# Substitutions in an antibody Fv directed at DNA topoisomerase III

A lone tryptophan, set in a strand near a loop of cysteines and acidic residues, marks the site considered here on DNA topoisomerase III from Enterococcus faecium. No binding measurements enter this account, and every structure and outcome is a prediction.

Target sequence: MKAASEKQEAARHLGICPKCQEQEVLLYQKVAACTSEACDFKLWTTIAKKKLTATQLKEIIQNSRTSQPVKGLKGQKGSFEATIVLKEDFTTGFEFSEKKKTNFKKRTRRTTK

Starting Fv, numbered sequentially along each chain: VH: EVKLVESGGDLVKPGGSLKLSCAASGFTISKFSMSWVRQTPDKRLEWVATIKPEGDKTYYPDSVKGRFTISRDNAKNTLYLQIDSLKSEDTAIYFCARGPFDKGFQYWGQGTSVTVSS VL: DIVMTQSPATLSVTPGDRVSLSCRASQTIEADLHWYQQKSHESPRLLIKFADILQSGIPSRFSGSGSGSDFTLSINSVEPEDVGVYYCQNFYNNIATFGGGTKLEIK

Co-folded model of the target and the binder:
């Protein structure tokens, strides 16, 4: 009981906040947010209509990018895949492979801010 | 613990000015976003100013921009709201609040009352 | 700018009732929606942030749901101390906006 609860709590911890670099980011159902009341860092768990896994969210928090391109992202021109990156202003963006022959547009900001 | 105490509310005539104060204790205001939120007589809540720790950047709604100025004195741990060119629509209870307004306002003072009347 | 519309304006209930309070945004706001309770002669108190994250010290009978533009605050068994006005609040483009409030009263 305690071991399972500790595993679930550990999975919710995504790493040190990339913005404040002092407190942790916790995973909730719809948002990953810095625990500091003084920091406004947040990351939505759904990006371009794709629900990200805890592993992908950890990668963005800890390494500023997903380790592999994320498939099934939805844009105006249909589905695409891209590496999700954290930009200098702490918003998300997309990075495309040179081997991918698609007409995807780079995203620099989500509209709901 | 965390405590916010507003003062400086008064009865004033249209066109007048007031400076509201909010004394903070239990935390260092320079590390947090600080805001003013007012409640009008009809019980509606309206955010009117925020100052953020990053470069003391300030934000206002259009309804008060140019007339209201938020500031803080970090040595006194005190937040201020300068209210100029007062209108009857500015009649409200003014609350001091802590927290990023994009994460909600977690701590509130008890408010100070401003009445604008001829 | 975003308009937040709360309904109903007033809700009269009996202790033990399950109630739902509605908040609708004029456009999609993801889950950037927070709920407050204000009791008579008190300051507002944050209940829920980001649509469904219950704040420490708030009774578990309170819950939030919704995303996009339609949000609900639920109280699964109303108690007399829940009397007050409930506000939703959104943040968009550096602007915080409150709904008009729902008054909850005991009949």
């Amino acid at each position: 009981m305690k071991a399972a609860s500790e595993k679930q709590e550990a999975a919710r911890h995504l790493g040190i906040c990339p913005k404040c670099q002092e407190q942790e980011v916790l995973l909730y159902q719809k948002v990953a947010a810095c625990t500091s009341e003084a920091c406004d860092f947040k990351l939505w768990t759904t990006i371009a209509k794709k629900k990200l896994t805890a592993t992908q969210l950890k990668e963005i928090i800890q390494n500023s990018r997903t380790s592999q391109p994320v498939k099934g992202l939805k844009g105006q021109k249909g589905s695409f895949e891209a590496t999700i990156v954290l930009k200098e202003d702490f918003t998300t963006g997309f990075e495309f492979s040179e081997k991918k022959k698609t007409n995807f547009k780079k995203r620099t900001r989500r509209t709901t801010k | 613990e965390v405590k916010l105490v507003e003062s400086g509310g008064d009865l004033v005539k249209p066109g007048g000015s007031l400076k509201l104060s909010c004394a903070a204790s239990g935390f260092t205001i320079s590390k947090f976003s600080m805001s003013w939120v007012r409640q009008t007589p009809d019980k509606r809540l309206e955010w009117v100013a925020t100052i953020k720790p990053e470069g003391d950047k300030t934000y206002y709604p259009d309804s008060v921009k140019g007339r209201f100025t938020i500031s803080r004195d970090n040595a006194k741990n005190t937040l201020y709201l300068q209210i100029d060119s007062l209108k009857s629509e500015d009649t409200a209870i003014y609350f001091c609040a802590r927290g990023p307004f994009d994460k909600g306002f977690q701590y509130w003072g008890q408010g100070t009352s401003v009445t604008v009347s001829s | 700018d975003i308009v937040m519309t709360q309904s109903p304006a007033t809700l009269s209930v009996t202790p033990g009732d399950r109630v739902s309070l509605s908040c609708r945004a004029s456009q999609t706001i993801e889950a950037d929606l927070h709920w407050y309770q204000q009791k008579s002669h008190e300051s507002p108190r944050l209940l829920i942030k980001f649509a469904d994250i219950l704040q420490s010290g708030i009774p578990s009978r309170f819950s939030g749901s919704g995303s996009g533009s339609d949000f609900t605050l639920s109280i699964n068994s109303v108690e007399p101390e829940d009397v007050g006005v409930y506000y939703c609040q959104n943040f968009y483009n550096n602007i915080a906006t409150f709904g008009g409030g729902t008054k909850l009263e005991i009949k």

Initially, heavy-chain F32, R98 and K103 engage the target segment from C34 to D40, while heavy-chain E54 pairs with target K19. Light-chain E30, D32 and F50 surround target W44, and light-chain D32 and D52 form salt bridges with target K42 and K30, respectively.

## Light-chain E30->Q/F91->Y/I95->R

The E30->Q/F91->Y/I95->R variant is expected to enhance affinity over the start and becomes the running best. In CDR-L1, glutamine rests against target W44 as glutamate did, while neither CDR-L3 position holds a steady contact before or after. The more positive charge may help, but no single substitution can be credited.

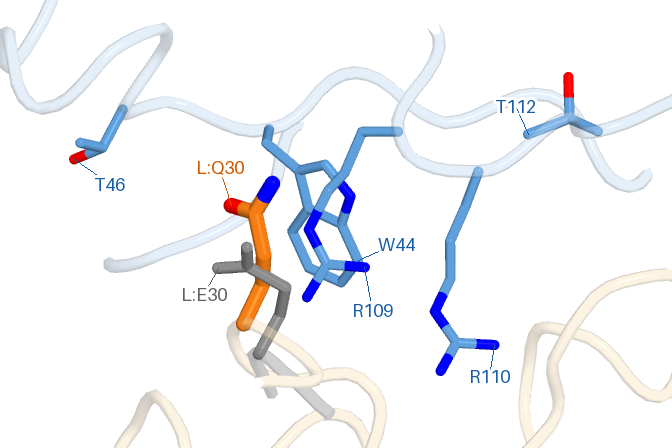
Light-chain E30->Q, with the old side chain gray, the new one orange, and target residues including W44 and T46 blue. In every panel, a dashed line is a polar contact in that particular model; the description keeps to bonds found in a majority of the models.

## Light-chain N90->F

With N90->F, predicted affinity is essentially unchanged, and the running best stands. Neither side chain at this CDR-L3 position steadily engages the target, although light-chain S67 loses its contact with target K30.

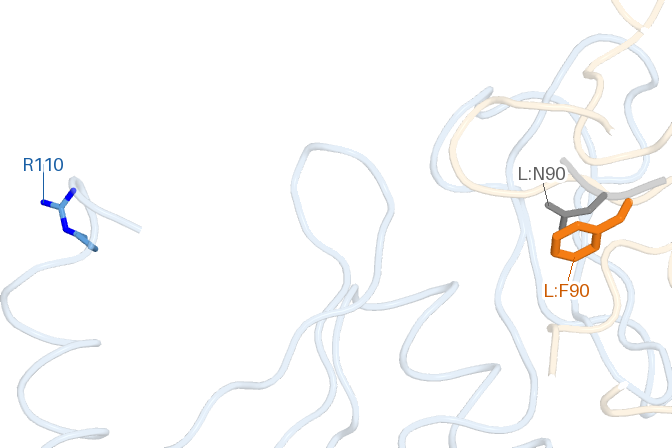
Light-chain N90->F, shown with target R110.

## Heavy-chain K103->D

K103->D is predicted to weaken binding greatly. The CDR-H3 lysine hydrogen-bonds to the backbone of target C34, S36 and C39, whereas aspartate makes no lasting contact and the pose shifts. Backbone carbonyls need a hydrogen-bond donor, which probably explains why a carboxylate cannot stand in.

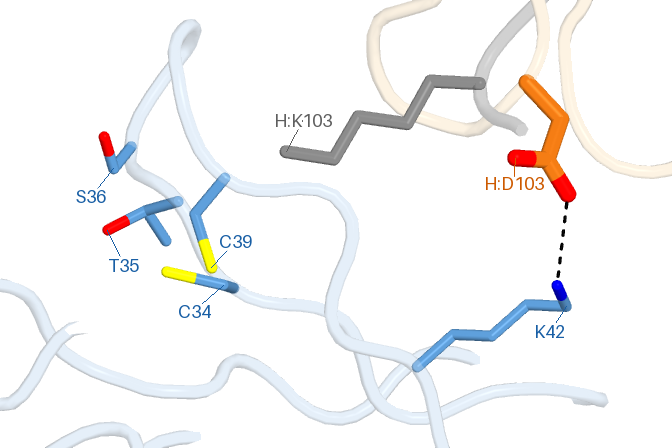
Heavy-chain K103->D, with target C34, S36 and C39.

## Heavy-chain P100->F

The P100->F variant ranks far lower than the running best. Proline in CDR-H3 lies along target E37, A38, C39 and D40; phenylalanine meets only D40, in a displaced pose. The compact proline ring seems to fit this loop more closely.

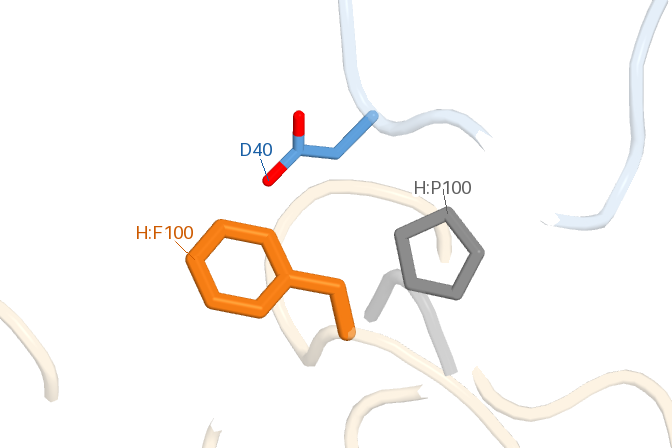
Heavy-chain P100->F near target D40, with the old binder superimposed on the new pose.

## Heavy-chain R98->N

R98->N is computed to be strongly unfavorable. The salt bridge from CDR-H3 to target E37 disappears, and heavy-chain F32 and P100 also lose touch with that glutamate. Heavy-chain Y107 gains a hydrogen bond to E37, apparently a poor replacement for the charge pair.

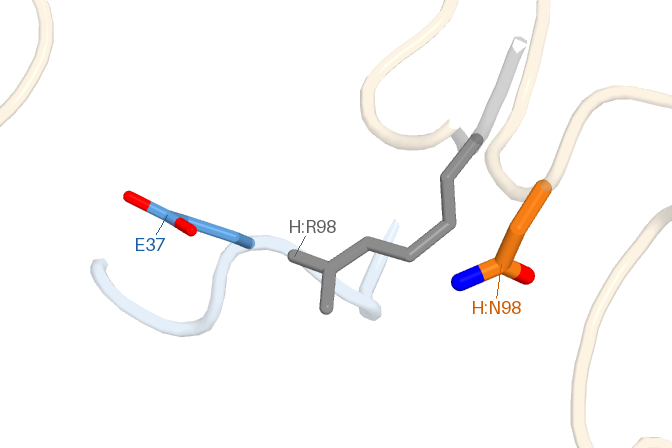
Heavy-chain R98->N, with target E37.

## Light-chain Q30->E/Y91->G/Y92->E

Predicted affinity is much lower with Q30->E/Y91->G/Y92->E. The restored glutamate still contacts target W44, and the CDR-L3 positions remain without steady partners, but heavy-chain P100 loses target D40. Added negative charge or a loosened CDR-L3 could be responsible; the contacts do not settle it.

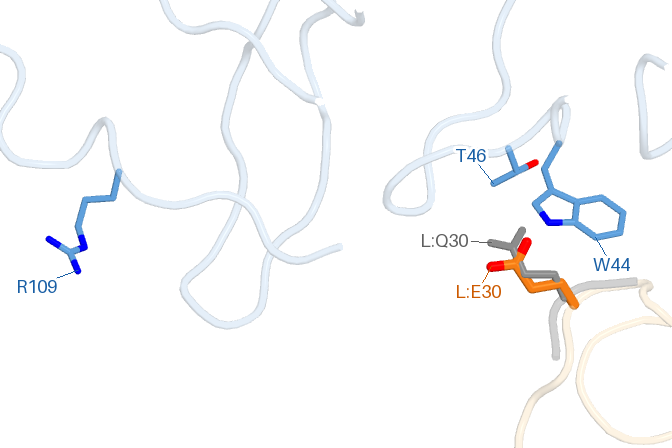
Light-chain Q30->E, with target W44, T46 and R109.

## Heavy-chain P100->H/Y107->Q and light-chain D32->F

Heavy-chain P100->H/Y107->Q with light-chain D32->F is expected to reduce affinity sharply. No reliable complex is obtained, so the new contacts are unknown. The variant replaces the proline lining target E37 to D40, a tyrosine grazing E37, and the aspartate paired with target K42, and their contributions cannot be separated.

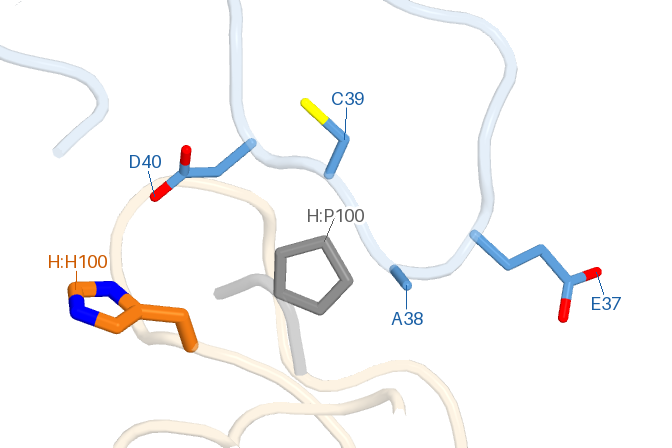
Heavy-chain P100->H, overlaid on the earlier pose beside target E37 to D40.

## Heavy-chain R98->Q/P100->Y and light-chain Q30->W

Combining heavy-chain R98->Q/P100->Y with light-chain Q30->W ranks far lower. The Fv cannot be placed with confidence, leaving open whether the new tryptophan could stack on target W44. The result is consistent with the separate penalties for replacing heavy-chain R98 and P100.

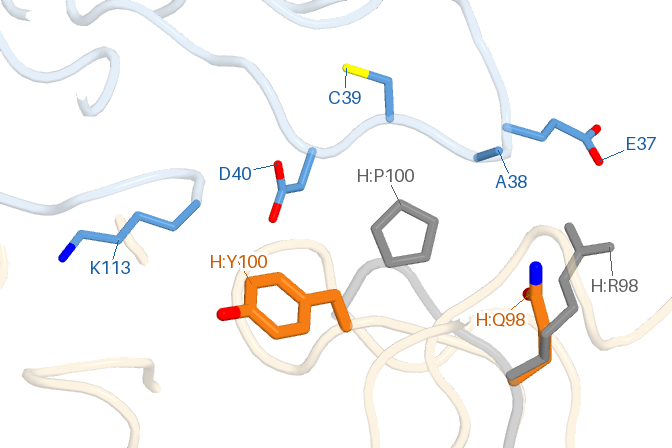
Heavy-chain R98->Q/P100->Y, overlaid on the earlier pose beside target E37 to D40.

## Light-chain Y92->G

Y92->G is computed to be roughly neutral and is not carried forward. Neither residue contacts the target steadily, so this CDR-L3 ring appears dispensable. Its removal alone is therefore unlikely to explain the decline with light-chain Q30->E/Y91->G/Y92->E.

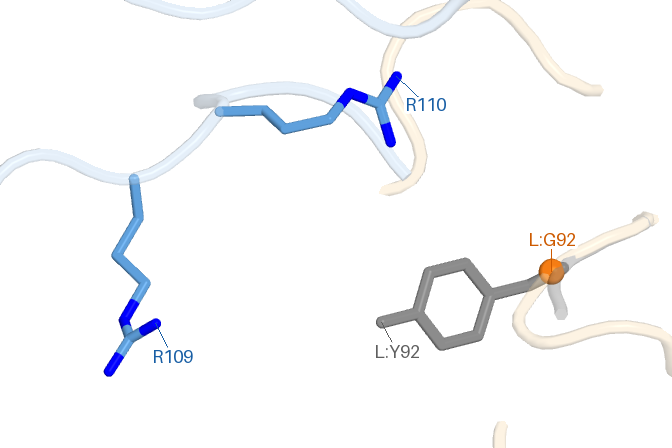
Light-chain Y92->G, with target R109 and R110.

## Heavy-chain P100->T/D102->M and light-chain N90->G

Together, heavy-chain P100->T/D102->M and light-chain N90->G are predicted to weaken binding severely. Methionine removes a negative charge next to target D40, but also the aspartate's salt bridge with target K42. Threonine keeps none of the proline's contacts, the pose moves, and heavy-chain F32 loses target A38. Light-chain position 90 still has no steady partner. Any relief of repulsion seems outweighed.

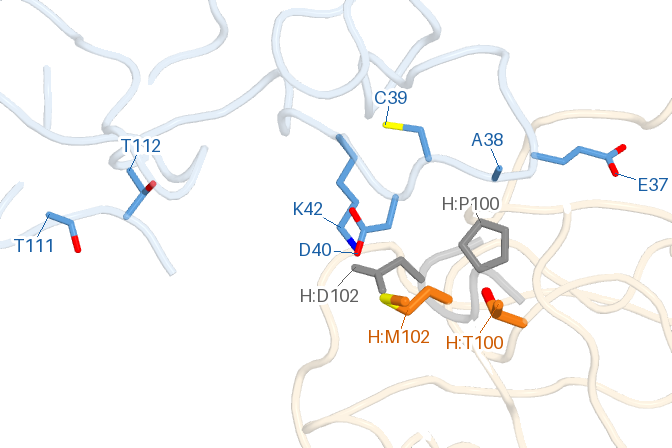
Heavy-chain P100->T/D102->M, with target E37 to D40 and K42.

## Heavy-chain G99->L

Predicted affinity is lower with G99->L. Both residues only brush target E37, but the pose changes, and heavy-chain P100 and D102 lose their respective packing and like-charge approach to target D40. Glycine may permit a CDR-H3 shape that leucine disturbs.

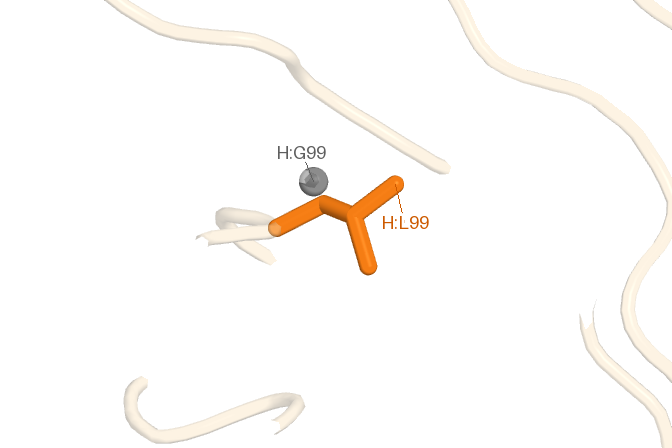
Heavy-chain G99->L, with no target residue near enough to be drawn.

## Light-chain D32->G

D32->G is predicted to strengthen binding, and this variant becomes the running best. The CDR-L1 aspartate pairs with target K42 and lies against W44, whereas glycine merely grazes W44; heavy-chain P100 also loses target E37. These losses do not explain the gain. Possibly the carboxylate is costly to desolvate beside the indole, and its salt bridge is expendable because heavy-chain D102 also pairs with K42.

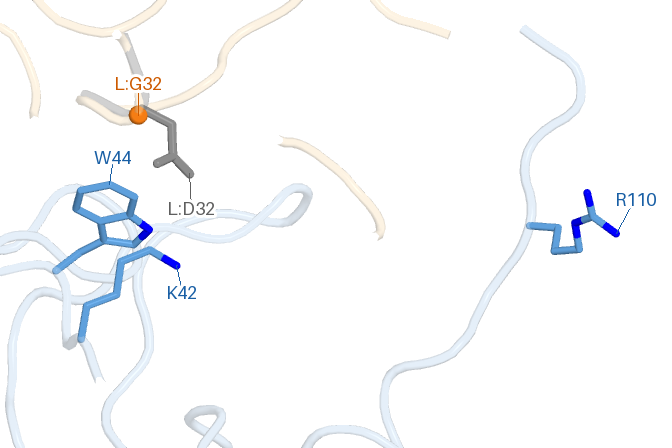
Light-chain D32->G, with target K42, W44 and R110.

## Heavy-chain G99->S and light-chain F50->V/D52->S

Against the new running best, heavy-chain G99->S with light-chain F50->V/D52->S is computed to be highly unfavorable. No dependable pose emerges. CDR-L2 gives up both the ring covering target V31, K42 and W44 and the charge paired with target K30. Either could matter, as could the loss of the CDR-H3 glycine.

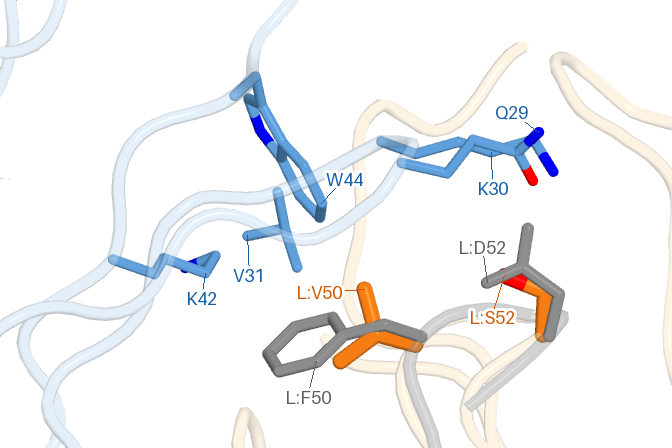
Light-chain F50->V/D52->S, overlaid on the earlier pose with target K30, V31, K42 and W44.

## Heavy-chain P100->T

On its own, P100->T ranks far lower. Contacts with target A38, C39 and D40 vanish, as does the salt bridge between heavy-chain D102 and target K42. Light-chain Q30 gains a hydrogen bond to the target T46 backbone and light-chain Y91 reaches K42, without compensating. Since both threonine and phenylalanine fare badly, proline's shape and backbone constraint probably matter more than size alone.

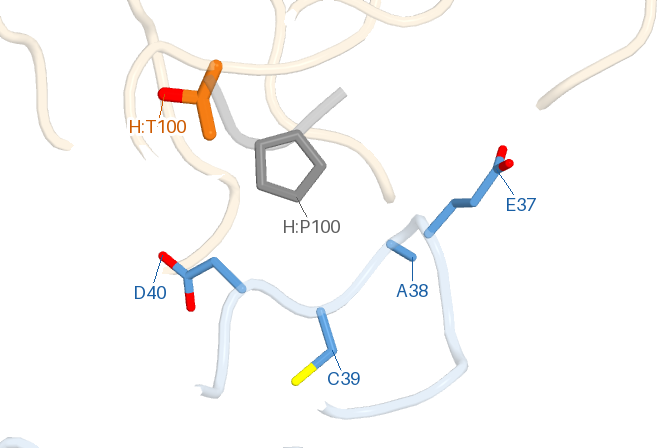
Heavy-chain P100->T, with target E37, A38, C39 and D40.

## Heavy-chain F32->R

F32->R is expected to reduce affinity greatly. The CDR-H1 phenylalanine rests on target E37 and A38. Arginine retains A38 and forms a salt bridge with E37, while heavy-chain P100 loses A38. With heavy-chain R98 already paired to that glutamate, another cation may be worth less than the aromatic surface it replaces.

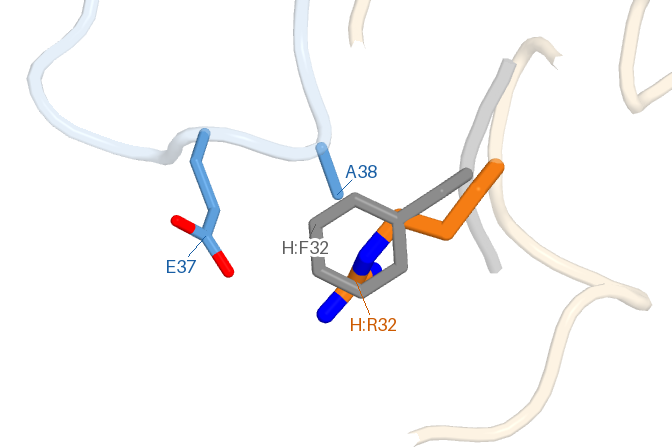
Heavy-chain F32->R, with target E37 and A38.

## Heavy-chain K31->N/F32->N and light-chain G32->Y

Predicted affinity is far lower for heavy-chain K31->N/F32->N with light-chain G32->Y. The resulting pose is too uncertain to interpret. Heavy-chain K31 only skims target A38, so likelier causes are the loss of the neighboring phenylalanine or crowding of target W44 by tyrosine.

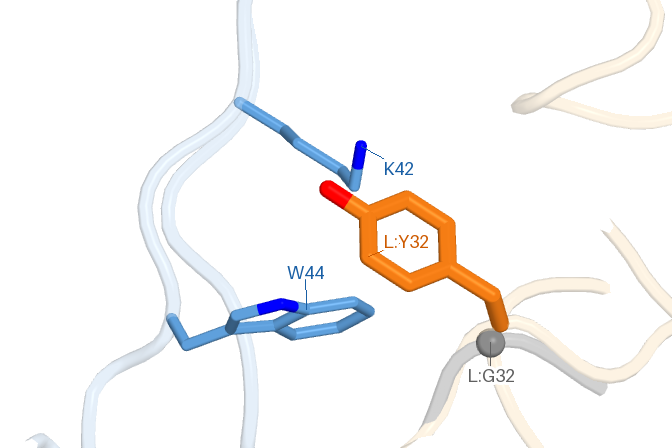
Light-chain G32->Y, overlaid on the earlier pose with target K42 and W44.

## Light-chain Q30->I

Q30->I is computed to be very unfavorable. Glutamine lies against target W44, but isoleucine yields no trustworthy complex, so contacts cannot explain the decline. Glutamate also reaches W44, suggesting that this position accommodates a flexible polar side chain better than a branched hydrophobic one.

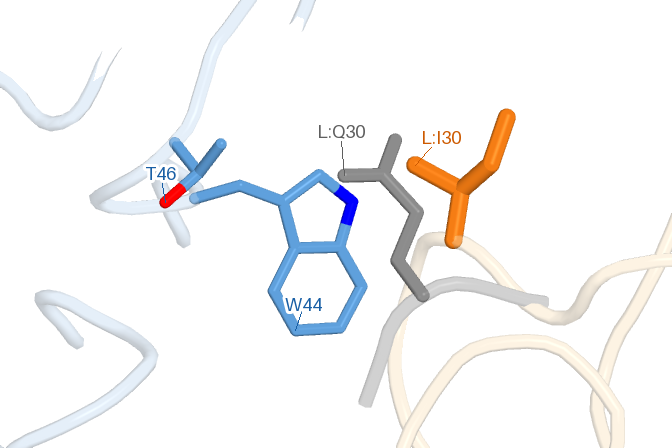
Light-chain Q30->I, overlaid on the earlier pose with target W44 and T46.

## The final design: light-chain E30->Q/D32->G/F91->Y/I95->R

The best design overall carries these substitutions with an unchanged heavy chain, and its predicted affinity is far higher than that of the start.

Final sequence: VH: EVKLVESGGDLVKPGGSLKLSCAASGFTISKFSMSWVRQTPDKRLEWVATIKPEGDKTYYPDSVKGRFTISRDNAKNTLYLQIDSLKSEDTAIYFCARGPFDKGFQYWGQGTSVTVSS VL: DIVMTQSPATLSVTPGDRVSLSCRASQTIQAGLHWYQQKSHESPRLLIKFADILQSGIPSRFSGSGSGSDFTLSINSVEPEDVGVYYCQNYYNNRATFGGGTKLEIK

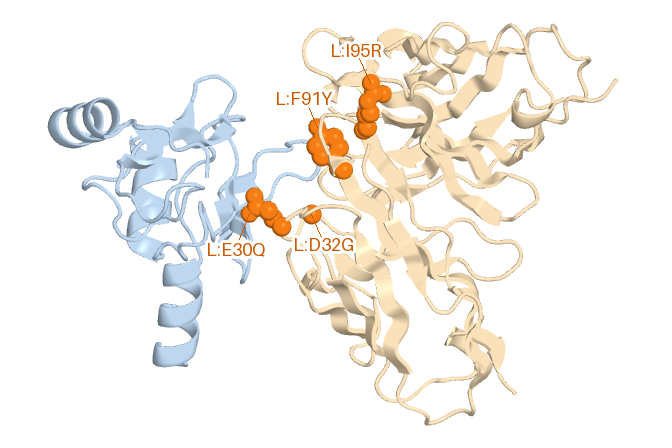
The final complex, with the target pale blue, the binder pale orange, and side chains that differ from the start as orange spheres.

At the target loop from C34 to D40, the predictions favor heavy-chain R98 for a salt bridge to E37, K103 as a donor to the backbone, P100 for close fit and F32 for aromatic packing, with glycine at position 99. Every single substitution tried at these positions ranks lower, even one that adds a salt bridge.

Around target W44, they favor glycine over aspartate at light-chain position 32 and glutamine over isoleucine at position 30. They also support keeping the aromatic light-chain F50 and the acids facing target K30 and K42, light-chain D52 and heavy-chain D102, although these are altered only in combination. The changes they most clearly disfavor are removing the positive charges of CDR-H3, replacing its proline, exchanging the CDR-H1 phenylalanine for arginine, and placing a branched hydrophobic residue at light-chain position 30.